Researcher: A lone glutamate catches my eye on this target, a winged helix-turn-helix transcriptional regulator from Bacteroidota: the site around it is otherwise rich in arginine and lysine. Here is the target sequence: MAMIMEIIGGKWKPCLIHNIWHGHRRPSELQRLNPKASRRVLYQQLQELEEHGIIERVVYPVLPPKVEYFLTELGNSLLPVISVMDEWGAQYLSNPSKQPLLSKEV
The binder is a nanobody, and this is the first template: QVQLVESGGGLVQAGGSLRLSCAASGSIFSIYVMGWYRQAPGKERELVAAINDRGDSTYYADSVKGRFTISRDNAKNTVYLQMNSLKPEDTAVYYCAAYEYFTEVLYWGQGTQVTVSS

The predicted pose of the binder on its target:
């Protein structure tokens, strides 16, 4: 458990892996899908995923510059884990009476 | 919002050197692609040099290659343009620019005048 949390342990990292898997590869797309995350935190967590070999950053030699992220083979191997996390979270959210922290009014 | 302030412009004789600085404030500098543009009277603004967010990739216009060097110091939130072997054709207003990948917004400084006399 401690080892996998070193790799995917970050508030946005599972979401970013999931977003990239679904074809959202540009930093602007990832920010739009994660509007509560600061740009600094997304930049840092994307860098950490890259350093762990989960994603690759591709810089295109165009003006203005273009950057895309892709899952590596290792990153793809995490998808079953991310999927189970997502399924559990979806069922938890469907029962708000058991989630006082998430039951805040709008 | 990033605010960009250029400095280091002035009058210099041909063959001389100037170093432009651009200080960034109000946002996280390390997430920007930084660049220098210039605009001579009666001409369109042109990209002169750029440096990526990590500082490991640079671009130079053909007209300045070998004479100009762009660099950045992320600890000081500053980008530099070292201009050597200056020519009268380099006379222009030089603008610092910042491009952010996450918003795809391009920010501009107010410019600094560089004048190269023959």
């Amino acid at each position: 458990m401690a080892m996998i949390m070193e790799i995917i342990g970050g508030k946005w990292k599972p979401c970013l892996i999931h977003n990239i898997w679904h074809g959202h590869r540009r930093p602007s797309e990832l920010q739009r899908l994660n509007p509560k995350a600061s740009r600094r935190v997304l930049y840092q967590q994307l860098q950490e995923l890259e350093e762990h070999g989960i994603i690759e950053r591709v810089v295109y030699p165009v003006l203005p510059p273009k950057v895309e992220y892709f899952l590596t083979e290792l990153g793809n191997s995490l998808l079953p884990v991310i999927s189970v996390m997502d399924e559990w979270g979806a069922q938890y959210l469907s029962n708000p009476s058991k989630q006082p922290l998430l039951s805040k009014e709008v | 919002q990033v605010q960009l302030v250029e400095s280091g412009g002035g009058l210099v004789q041909a063959g001389g050197s100037l170093r432009l600085s651009c200080a960034a404030s109000g946002s996280i500098f390390s997430i920007y692609v930084m660049g220098w543009y210039r605009q001579a009277p009666g001409k369109e603004r042109e990209l002169v040099a750029a440096i990526n967010d990590r500082g490991d990739s640079t671009y130079y216009a053909d007209s300045v290659k070998g004479r100009f060097t762009i660099s950045r110091d992320n600890a000081k939130n500053t980008v530099y343009l070292q201009m050597n072997s200056l020519k009268p054709e380099d006379t222009a207003v030089y603008y610092c620019a910042a491009y952010e990948y996450f918003t795809e917004v391009l920010y501009w400084g107010q410019g600094t005048q560089v004048t190269v006399s023959s």
What holds the two together?

Modeller: That glutamate is E50 on the target, and the binder's R54 forms a salt bridge with it, though R54 also sits close to the target's R57, a like charge. Around this pair, the binder's D53 bridges to R57 and its E100 to the target's R39. In CDR3, binder residues Y99, Y101 and F102 lie against the target's prolines and helix residues. Nothing here is measured in a lab: the structures are modelled, and each effect is called from a structure prediction model's score for the interface. Numbering runs sequentially along each chain, not by an antibody scheme.

Researcher: The first trial is a single substitution in CDR2, S to F at position 57. What does it do?

Modeller: It is predicted to improve binding by a large margin. S57 has no lasting contact with the target, whereas F57 rests against the target's V59 and P61. The likely reason is that an aromatic ring covers these nonpolar residues in a way a small polar serine can't. Elsewhere, the binder's Y101 gains contact with K66, while E104 loses its salt bridge with R26. F57 enters the template.

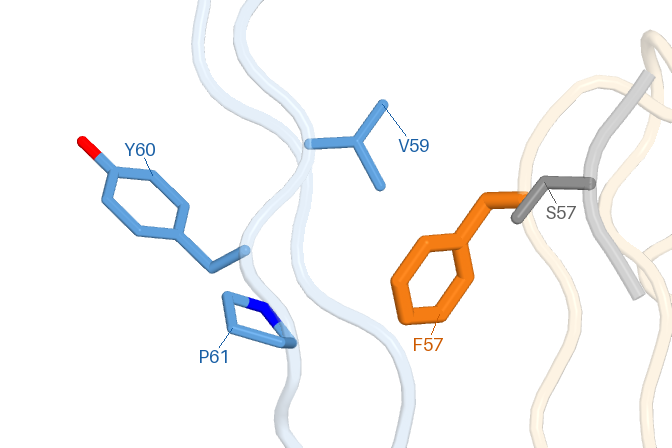
S to F at position 57, with the old side chain in gray, the new one in orange and the target's V59, Y60 and P61 in blue. In every panel, a dashed line is a polar contact in that particular model; a bond that most other predictions lack is treated as absent in the text.

Researcher: The next trial makes two substitutions: F to Y at position 57, and Y to F at position 99 in CDR3. One adds a hydroxyl and the other removes one. How does the pair fare?

Modeller: Together they are predicted to be highly damaging. In the template, F57 lies against V59 and P61, and Y99 against P64. With both changed, the model can't settle on a reliable complex, so there are no new contacts to interpret. The pair doesn't show which hydroxyl change matters more. The template keeps F57 and Y99.

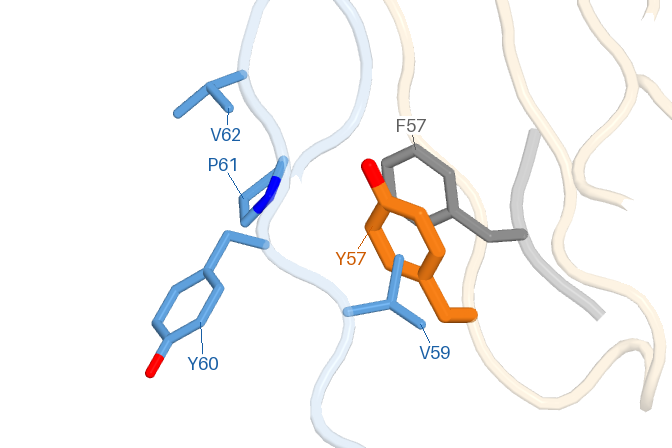
F to Y at position 57, near the target's V59, Y60, P61 and V62.

Researcher: Now S to L at position 30 in CDR1, together with R to Q at position 54 in CDR2. Does the larger side chain offset the lost charge?

Modeller: No, the pair is predicted to impair binding. L30 does gain something: it lies against the target's Y43, and its backbone hydrogen-bonds to that residue, where S30 has only a glancing contact. But Q54 keeps just a hydrogen bond to E50 in place of R54's salt bridge, and the binder's Y101 loses P65 and K66. Losing the charge pairing with E50 is a plausible cause, though two changes are mixed here. The template stays as it is.

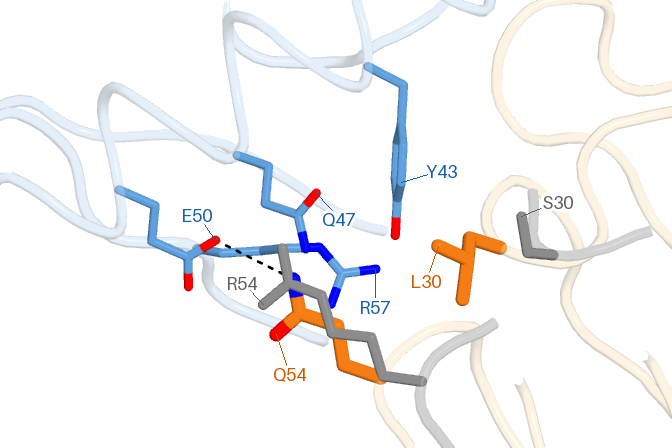
S to L at position 30 and R to Q at position 54, with the target's Y43, Q47, E50 and R57.

Researcher: What if position 54 reverses its charge, R to D, while T becomes Q at position 103 in CDR3?

Modeller: Predicted affinity is far lower. D54 forms a salt bridge with the target's R57, but the one R54 makes with E50 is gone. Q103 lies against R39, which T103 only brushes. Meanwhile Y101 again loses P65 and K66, and contact with L63 passes from the binder's Y59 to its Y37. An acid at 54 can't pair with the acidic E50, which may outweigh the new bridge. Both substitutions are dropped.

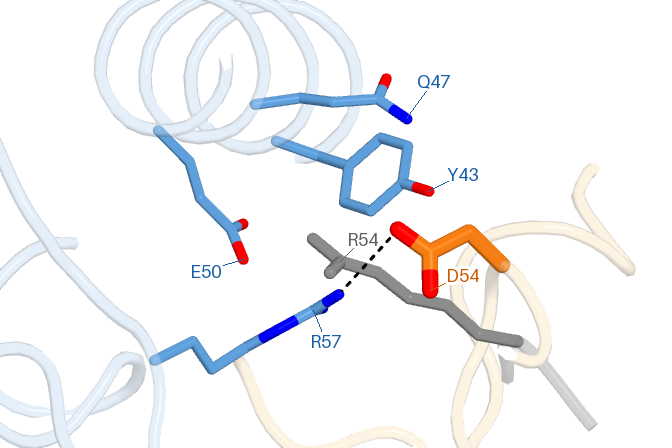
R to D at position 54, shown with the target's Y43, Q47, E50 and R57.

Researcher: Next come I to T at position 28 in CDR1 and N to F at position 52 in CDR2. One gives up a greasy side chain and the other adds one. What is the result?

Modeller: The pair is predicted to boost binding. I28 sits against the target's R40, and T28 merely grazes it. N52 has only slight contact with R57 and V59, while F52 lies firmly against V59 and P65. The new aromatic contact with nonpolar residues is the likelier source of the gain, although the two substitutions aren't separated. T28 and F52 both join F57 in the template.

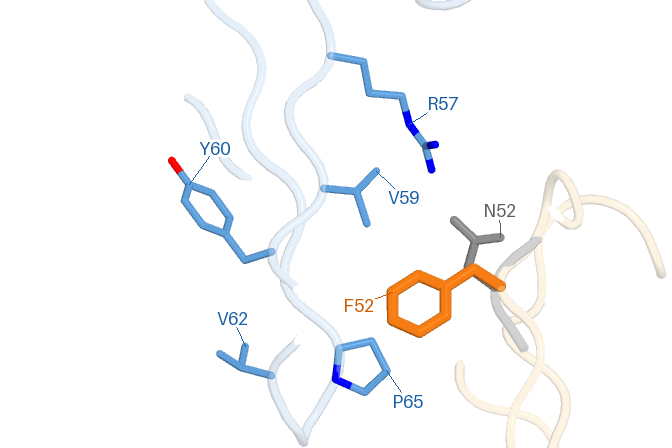
N to F at position 52, beside the target's R57, V59, Y60, V62 and P65.

Researcher: The following trial puts acids at two positions: T to D at 28 and R to E at 54. With so many basic residues on the target, what happens?

Modeller: It is predicted to bind much worse. D28 touches R40 no more than T28 does, so the added charge finds no clear partner. E54 has no steady contact, and R54's salt bridge with E50 disappears. Binder residues V33 and F52 both lose P65, while Y59 moves from L63 to P61. Y37 reaches L63, and the side chain of Y99 hydrogen-bonds to the backbone of P65, but these gains don't rescue the prediction. Like charge between E54 and E50 may contribute. The template is unchanged.

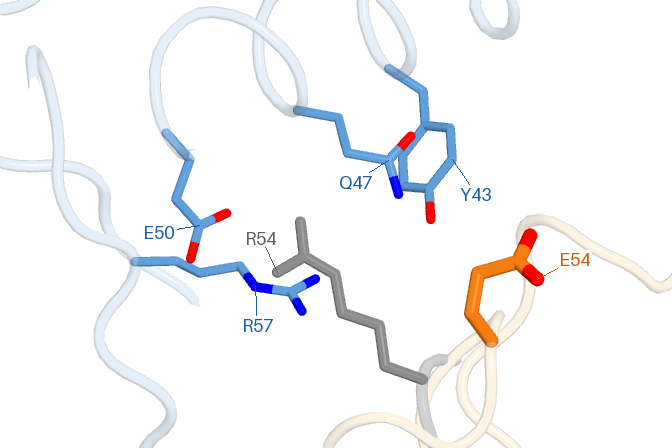
R to E at position 54, with the target's Y43, Q47, E50 and R57.

Researcher: And an aromatic at that position, R to F at 54, paired with S to N at 30?

Modeller: This pair is predicted to diminish binding. N30 lies against the target's R39, but F54 finds no steady partner, and the whole binder shifts. V33 and F52 lose P65, and L47 slides from L63 to P61. Y37 and Y59 pick up contacts with L63 and P61 respectively. A phenylalanine can't replace the charge pairing with E50, which fits the result without proving the cause. R54 and S30 remain.

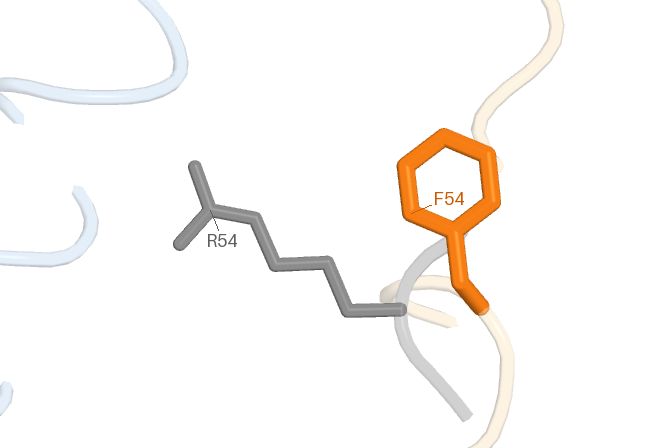
R to F at position 54, with the old binder laid onto the new pose and no target residue close enough to draw.

Researcher: Turning to CDR3, the next trial shrinks two aromatics: Y to V at position 99 and F to T at position 102. What do those rings do beforehand, and what follows?

Modeller: The double substitution is predicted to be severely damaging. Y99 covers the target's P64 and P65, while F102 is surrounded by P27, Q31, R39, L42, Y43 and L46. Without the two rings, the model gives no dependable placement, so the new contacts can't be read. Losing two large aromatic surfaces at once is a reasonable explanation, but not one that can be divided between them. The template keeps both.

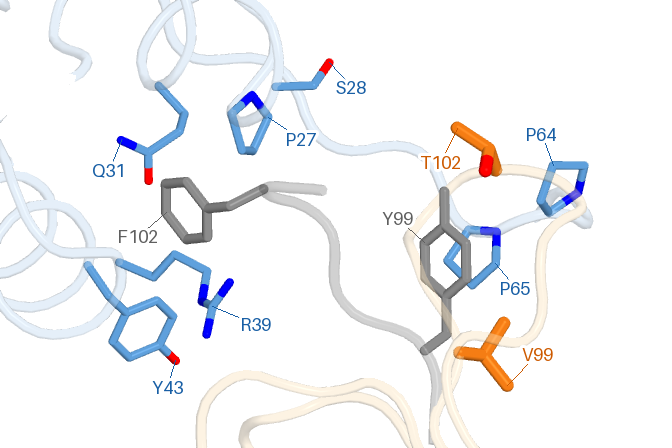
Y to V at position 99 and F to T at position 102, laid onto the earlier pose with the target's P27, S28, Q31, R39, Y43, P64 and P65.

Researcher: Position 102 changes again, F to R, alongside R to T at position 54. Can a long basic side chain work among those helix residues?

Modeller: Not according to the model: predicted affinity is far lower, and the complex again has no trustworthy arrangement. R102 would replace an aromatic ring with positive charge in a pocket that includes the target's R39, a likely source of repulsion. T54 also removes the charge that pairs with E50, so the blame may be shared. Neither substitution is kept.

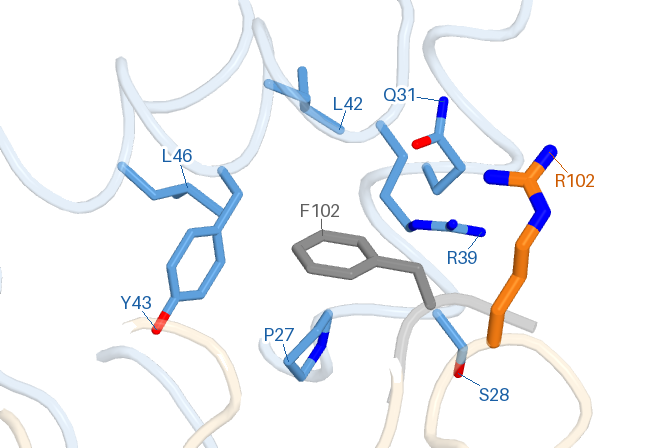
F to R at position 102, among the target's P27, S28, Q31, R39, L42, Y43 and L46.

Researcher: A milder version, then: F to L at position 102, with F to Y at position 57. Both stay bulky. Is that enough?

Modeller: The pair is predicted to impair binding strongly. Y57 is well placed, lying against both V59 and P61, and the binder's D56 gains a salt bridge with R57. L102, however, holds only P27 and R39, losing Q31, L42, Y43 and L46. The smaller, non-aromatic side chain probably fills this pocket less well, though Y57 can't be cleared of a share. F57 and F102 stay.

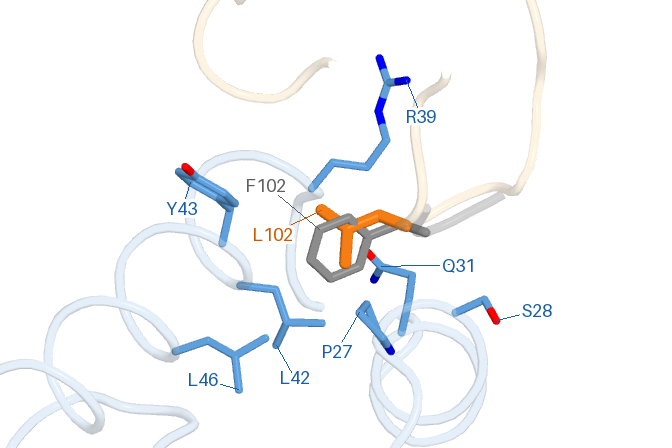
F to L at position 102, with the target's P27, S28, Q31, R39, L42, Y43 and L46.

Researcher: Next, S to T at position 30 and Y to H at position 99. Histidine is still a ring, so does it serve against the prolines?

Modeller: It is predicted to bind far worse with this pair. H99 only skims P64 and P65, which Y99 covers properly. T30 gains R39, but I31 loses Y43. Y101 swings away from P65 and K66 to lie against Y43, with hydrogen bonds to R57 and Y69. A smaller, more polar ring may suit the prolines less, yet the rearrangement around it is too broad to assign one cause. The template stands.

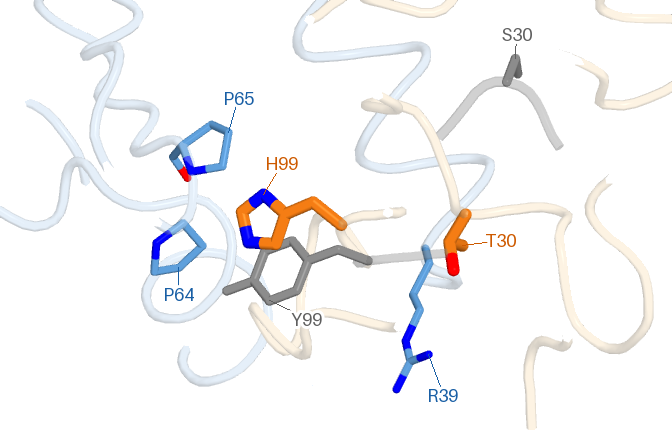
S to T at position 30 and Y to H at position 99, near the target's R39, P64 and P65.

Researcher: What about two conservative changes, F to L at position 52 and E to D at position 100?

Modeller: Conservative or not, they are together predicted to be highly damaging. L52 keeps V59 but loses P65. D100 keeps the salt bridge with R39, though not the extra packing E100 has there. Y101 gives up P65 and K66 for a backbone-to-backbone hydrogen bond with S28 and another hydrogen bond to R57, and F102 loses Q31. The loss of aromatic surface at 52 is one candidate, but this trial alone can't separate it from the shorter acid. Both revert.

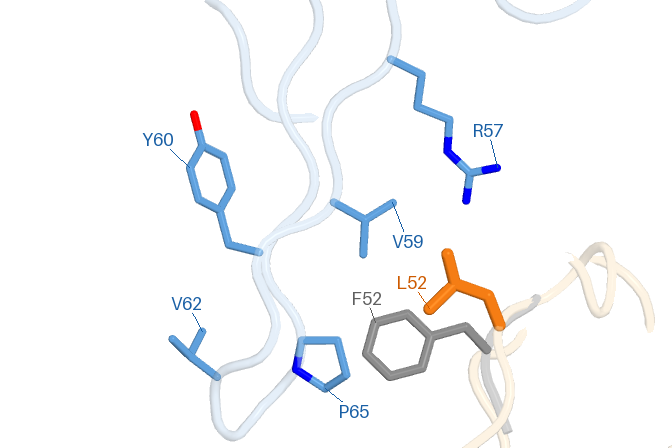
F to L at position 52, beside the target's R57, V59, Y60, V62 and P65.

Researcher: Position 102 takes L once more, now with Y to Q at position 101. How does the neighbouring pair behave?

Modeller: Binding is predicted to be much weaker. Y101 spans P27, P65, K66 and V67; Q101 retains only P27, adding hydrogen bonds to Y43 and, backbone to backbone, to S28. L102 loses L42 and L46 but keeps P27, Q31, R39 and Y43. F52 gains V67. Polar contacts seem a poor substitute for the lost aromatic and nonpolar surface, though the two positions can't be scored apart. The template remains unchanged.

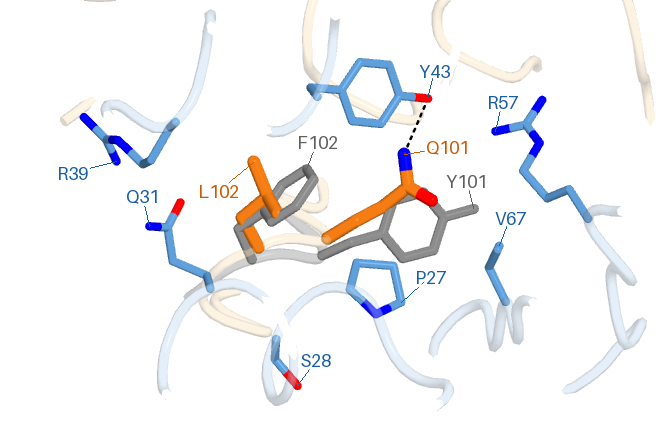
Y to Q at position 101 and F to L at position 102, with the target's P27, S28, Q31, R39, Y43, R57 and V67.

Researcher: E to D at position 100 returns, this time with V to A at position 33 in CDR1. Does the new partner matter?

Modeller: This combination is predicted to be advantageous. A33 still rests against P65 despite its smaller size, and D100 keeps the salt bridge with R39. Y101 gains a backbone-to-backbone hydrogen bond with S28 and loses K66. The contacts don't clearly explain the gain. They do show that D100 is compatible with a good prediction, which shifts suspicion for the earlier loss towards L52. A33 and D100 join the template.

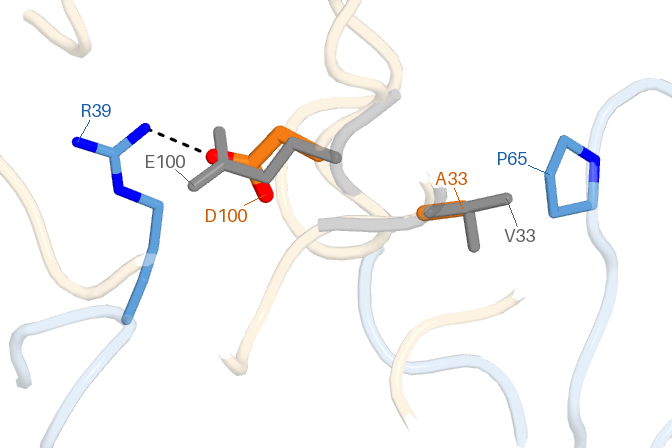
V to A at position 33 and E to D at position 100, with the target's R39 and P65.

Researcher: With that template, D becomes N at position 53 in CDR2 and F becomes Y at position 102. What changes?

Modeller: The pair is predicted to diminish binding. D53 has a salt bridge with R57 and a hydrogen bond to Y43; N53 has only a hydrogen bond to R57. Y102 keeps most of F102's surroundings but loses L42. S30 gains Y43, I31 gains R39, and D56 forms its own bridge to R57. Removing a negative charge that faces an arginine is a plausible reason, with Y102 as a possible contributor. Neither change is retained.

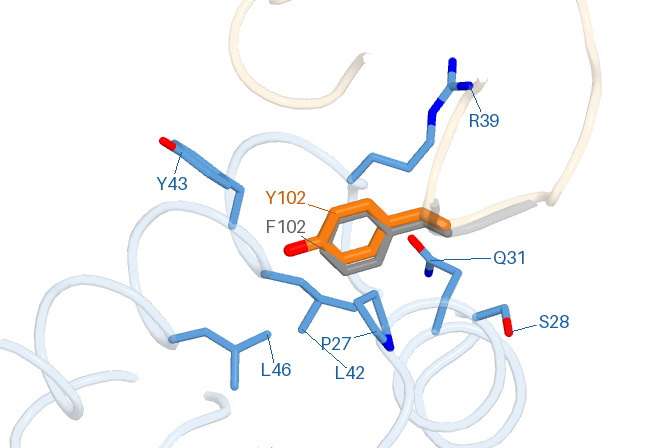
F to Y at position 102, among the target's P27, S28, Q31, R39, L42, Y43 and L46.

Researcher: F to Y at position 102 appears again, now with F to S at position 52. What does this pairing show?

Modeller: It is predicted to be strongly damaging. Y102 keeps every one of F102's contacts, but S52 has none, so V59 and P65 lose their aromatic cover from that position. D53 also loses its hydrogen bond to Y43, and Y99 loses P65. F57 gains V59, and D56 bridges to R57. The missing ring at 52 is the more visible defect, although Y102 isn't tested alone. F stays at both positions.

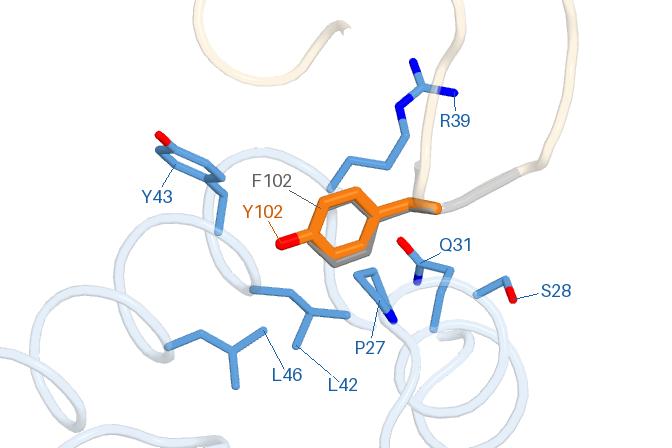
F to Y at position 102 in the second pairing, with the target's P27, S28, Q31, R39, L42, Y43 and L46.

Researcher: Now Y to R at position 99 and Y to F at position 101. Do the contacts survive?

Modeller: Mostly, and yet predicted affinity is far lower. R99 still lies against P64 and P65, and F101 still reaches P27, P65 and V67, but the backbone hydrogen bond between position 101 and S28 is lost. I31 gains R39, F52 gains V67, and D56 bridges to R57. The contact list doesn't account for so large a drop; adding positive charge to an already basic site may be part of it. The template keeps both tyrosines.

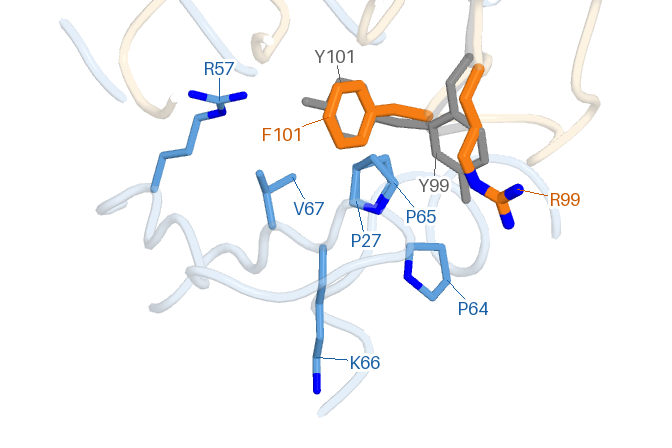
Y to R at position 99 and Y to F at position 101, with the target's P27, R57, P64, P65, K66 and V67.

Researcher: Then D to Y at position 100 with Y to R at position 101. What becomes of the acid's partner?

Modeller: This pair is predicted to impair binding severely, and the model finds no dependable complex. D100's salt bridge with R39 can't be made by a tyrosine, and R101 puts a positive charge where Y101 lies against P27, P65 and V67. Either change could hurt, and without a reliable pose they can't be told apart. D100 and Y101 stay.

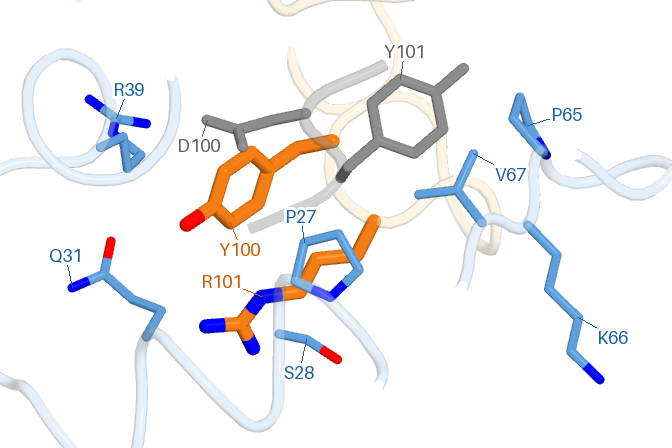
D to Y at position 100 and Y to R at position 101, laid onto the earlier pose with the target's P27, S28, Q31, R39, P65, K66 and V67.

Researcher: And F to G at position 52, with Y to L at position 99?

Modeller: It is predicted to bind far worse. G52 has no side chain to cover V59 and P65, and L99 barely meets P64 and P65. A33 loses P65 too. F57 gains V59 and D53 gains packing against Y43, but neither compensates. Less aromatic surface over the prolines is the simplest reading, with the two losses inseparable. The template is unchanged.

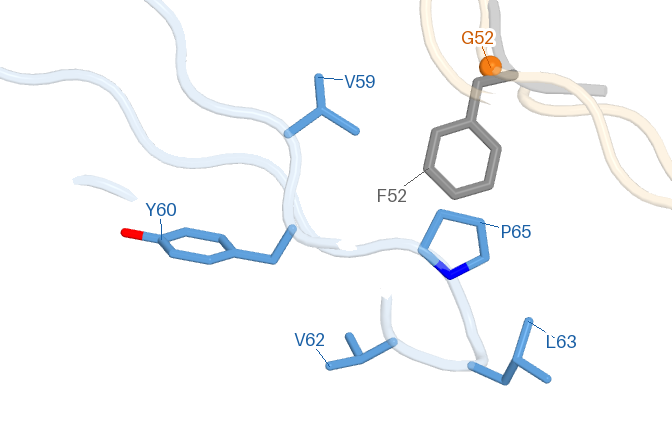
F to G at position 52, with the target's V59, Y60, V62, L63 and P65.

Researcher: Which design stands as the best, and what does this target want from a binder?

Modeller: The best is the template carrying T28, A33, F52, F57 and D100, predicted to bind far better than the starting design: QVQLVESGGGLVQAGGSLRLSCAASGSTFSIYAMGWYRQAPGKERELVAAIFDRGDFTYYADSVKGRFTISRDNAKNTVYLQMNSLKPEDTAVYYCAAYDYFTEVLYWGQGTQVTVSS

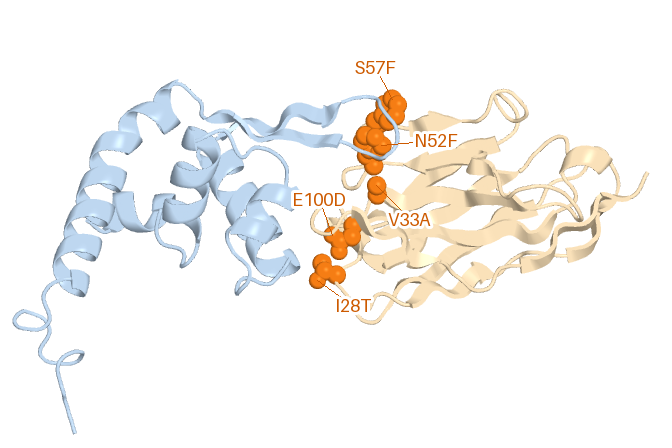
The whole final complex, with the target in pale blue, the binder in pale orange and the side chains that differ from the start as orange spheres.

Researcher: Position by position, what should a designer carry away?

Modeller: The predictions favor aromatic side chains over the target's nonpolar strand and proline loop. F57 has the clearest support, since S to F is tested alone; Y57 appears only in losing pairs. F52 arrives in a winning pair, and L, S and G there all belong to heavy losses. Y99 and Y101 also look worth keeping: every replacement tried at either comes with a large predicted loss, always alongside another change. At position 102, F suits the pocket around P27, R39 and Y43. T, R and L accompany large losses, and Y accompanies one plain loss and one large one.

Charge needs matching just as carefully. A basic side chain at 54 suits E50; Q, F, T, D and E all appear in weaker designs. An acid at 53 suits R57, with N as the only, confounded, comparison. At 100 an acid suits R39, and D can serve as well as E in the right setting. Small side chains are acceptable at 28 and 33, as T and A sit in improved designs. What to avoid, on these predictions, is an acid facing E50, extra positive charge in CDR3, and trading aromatic cover for small or polar groups. Most of these lessons come from paired substitutions, so single changes would be the way to test them.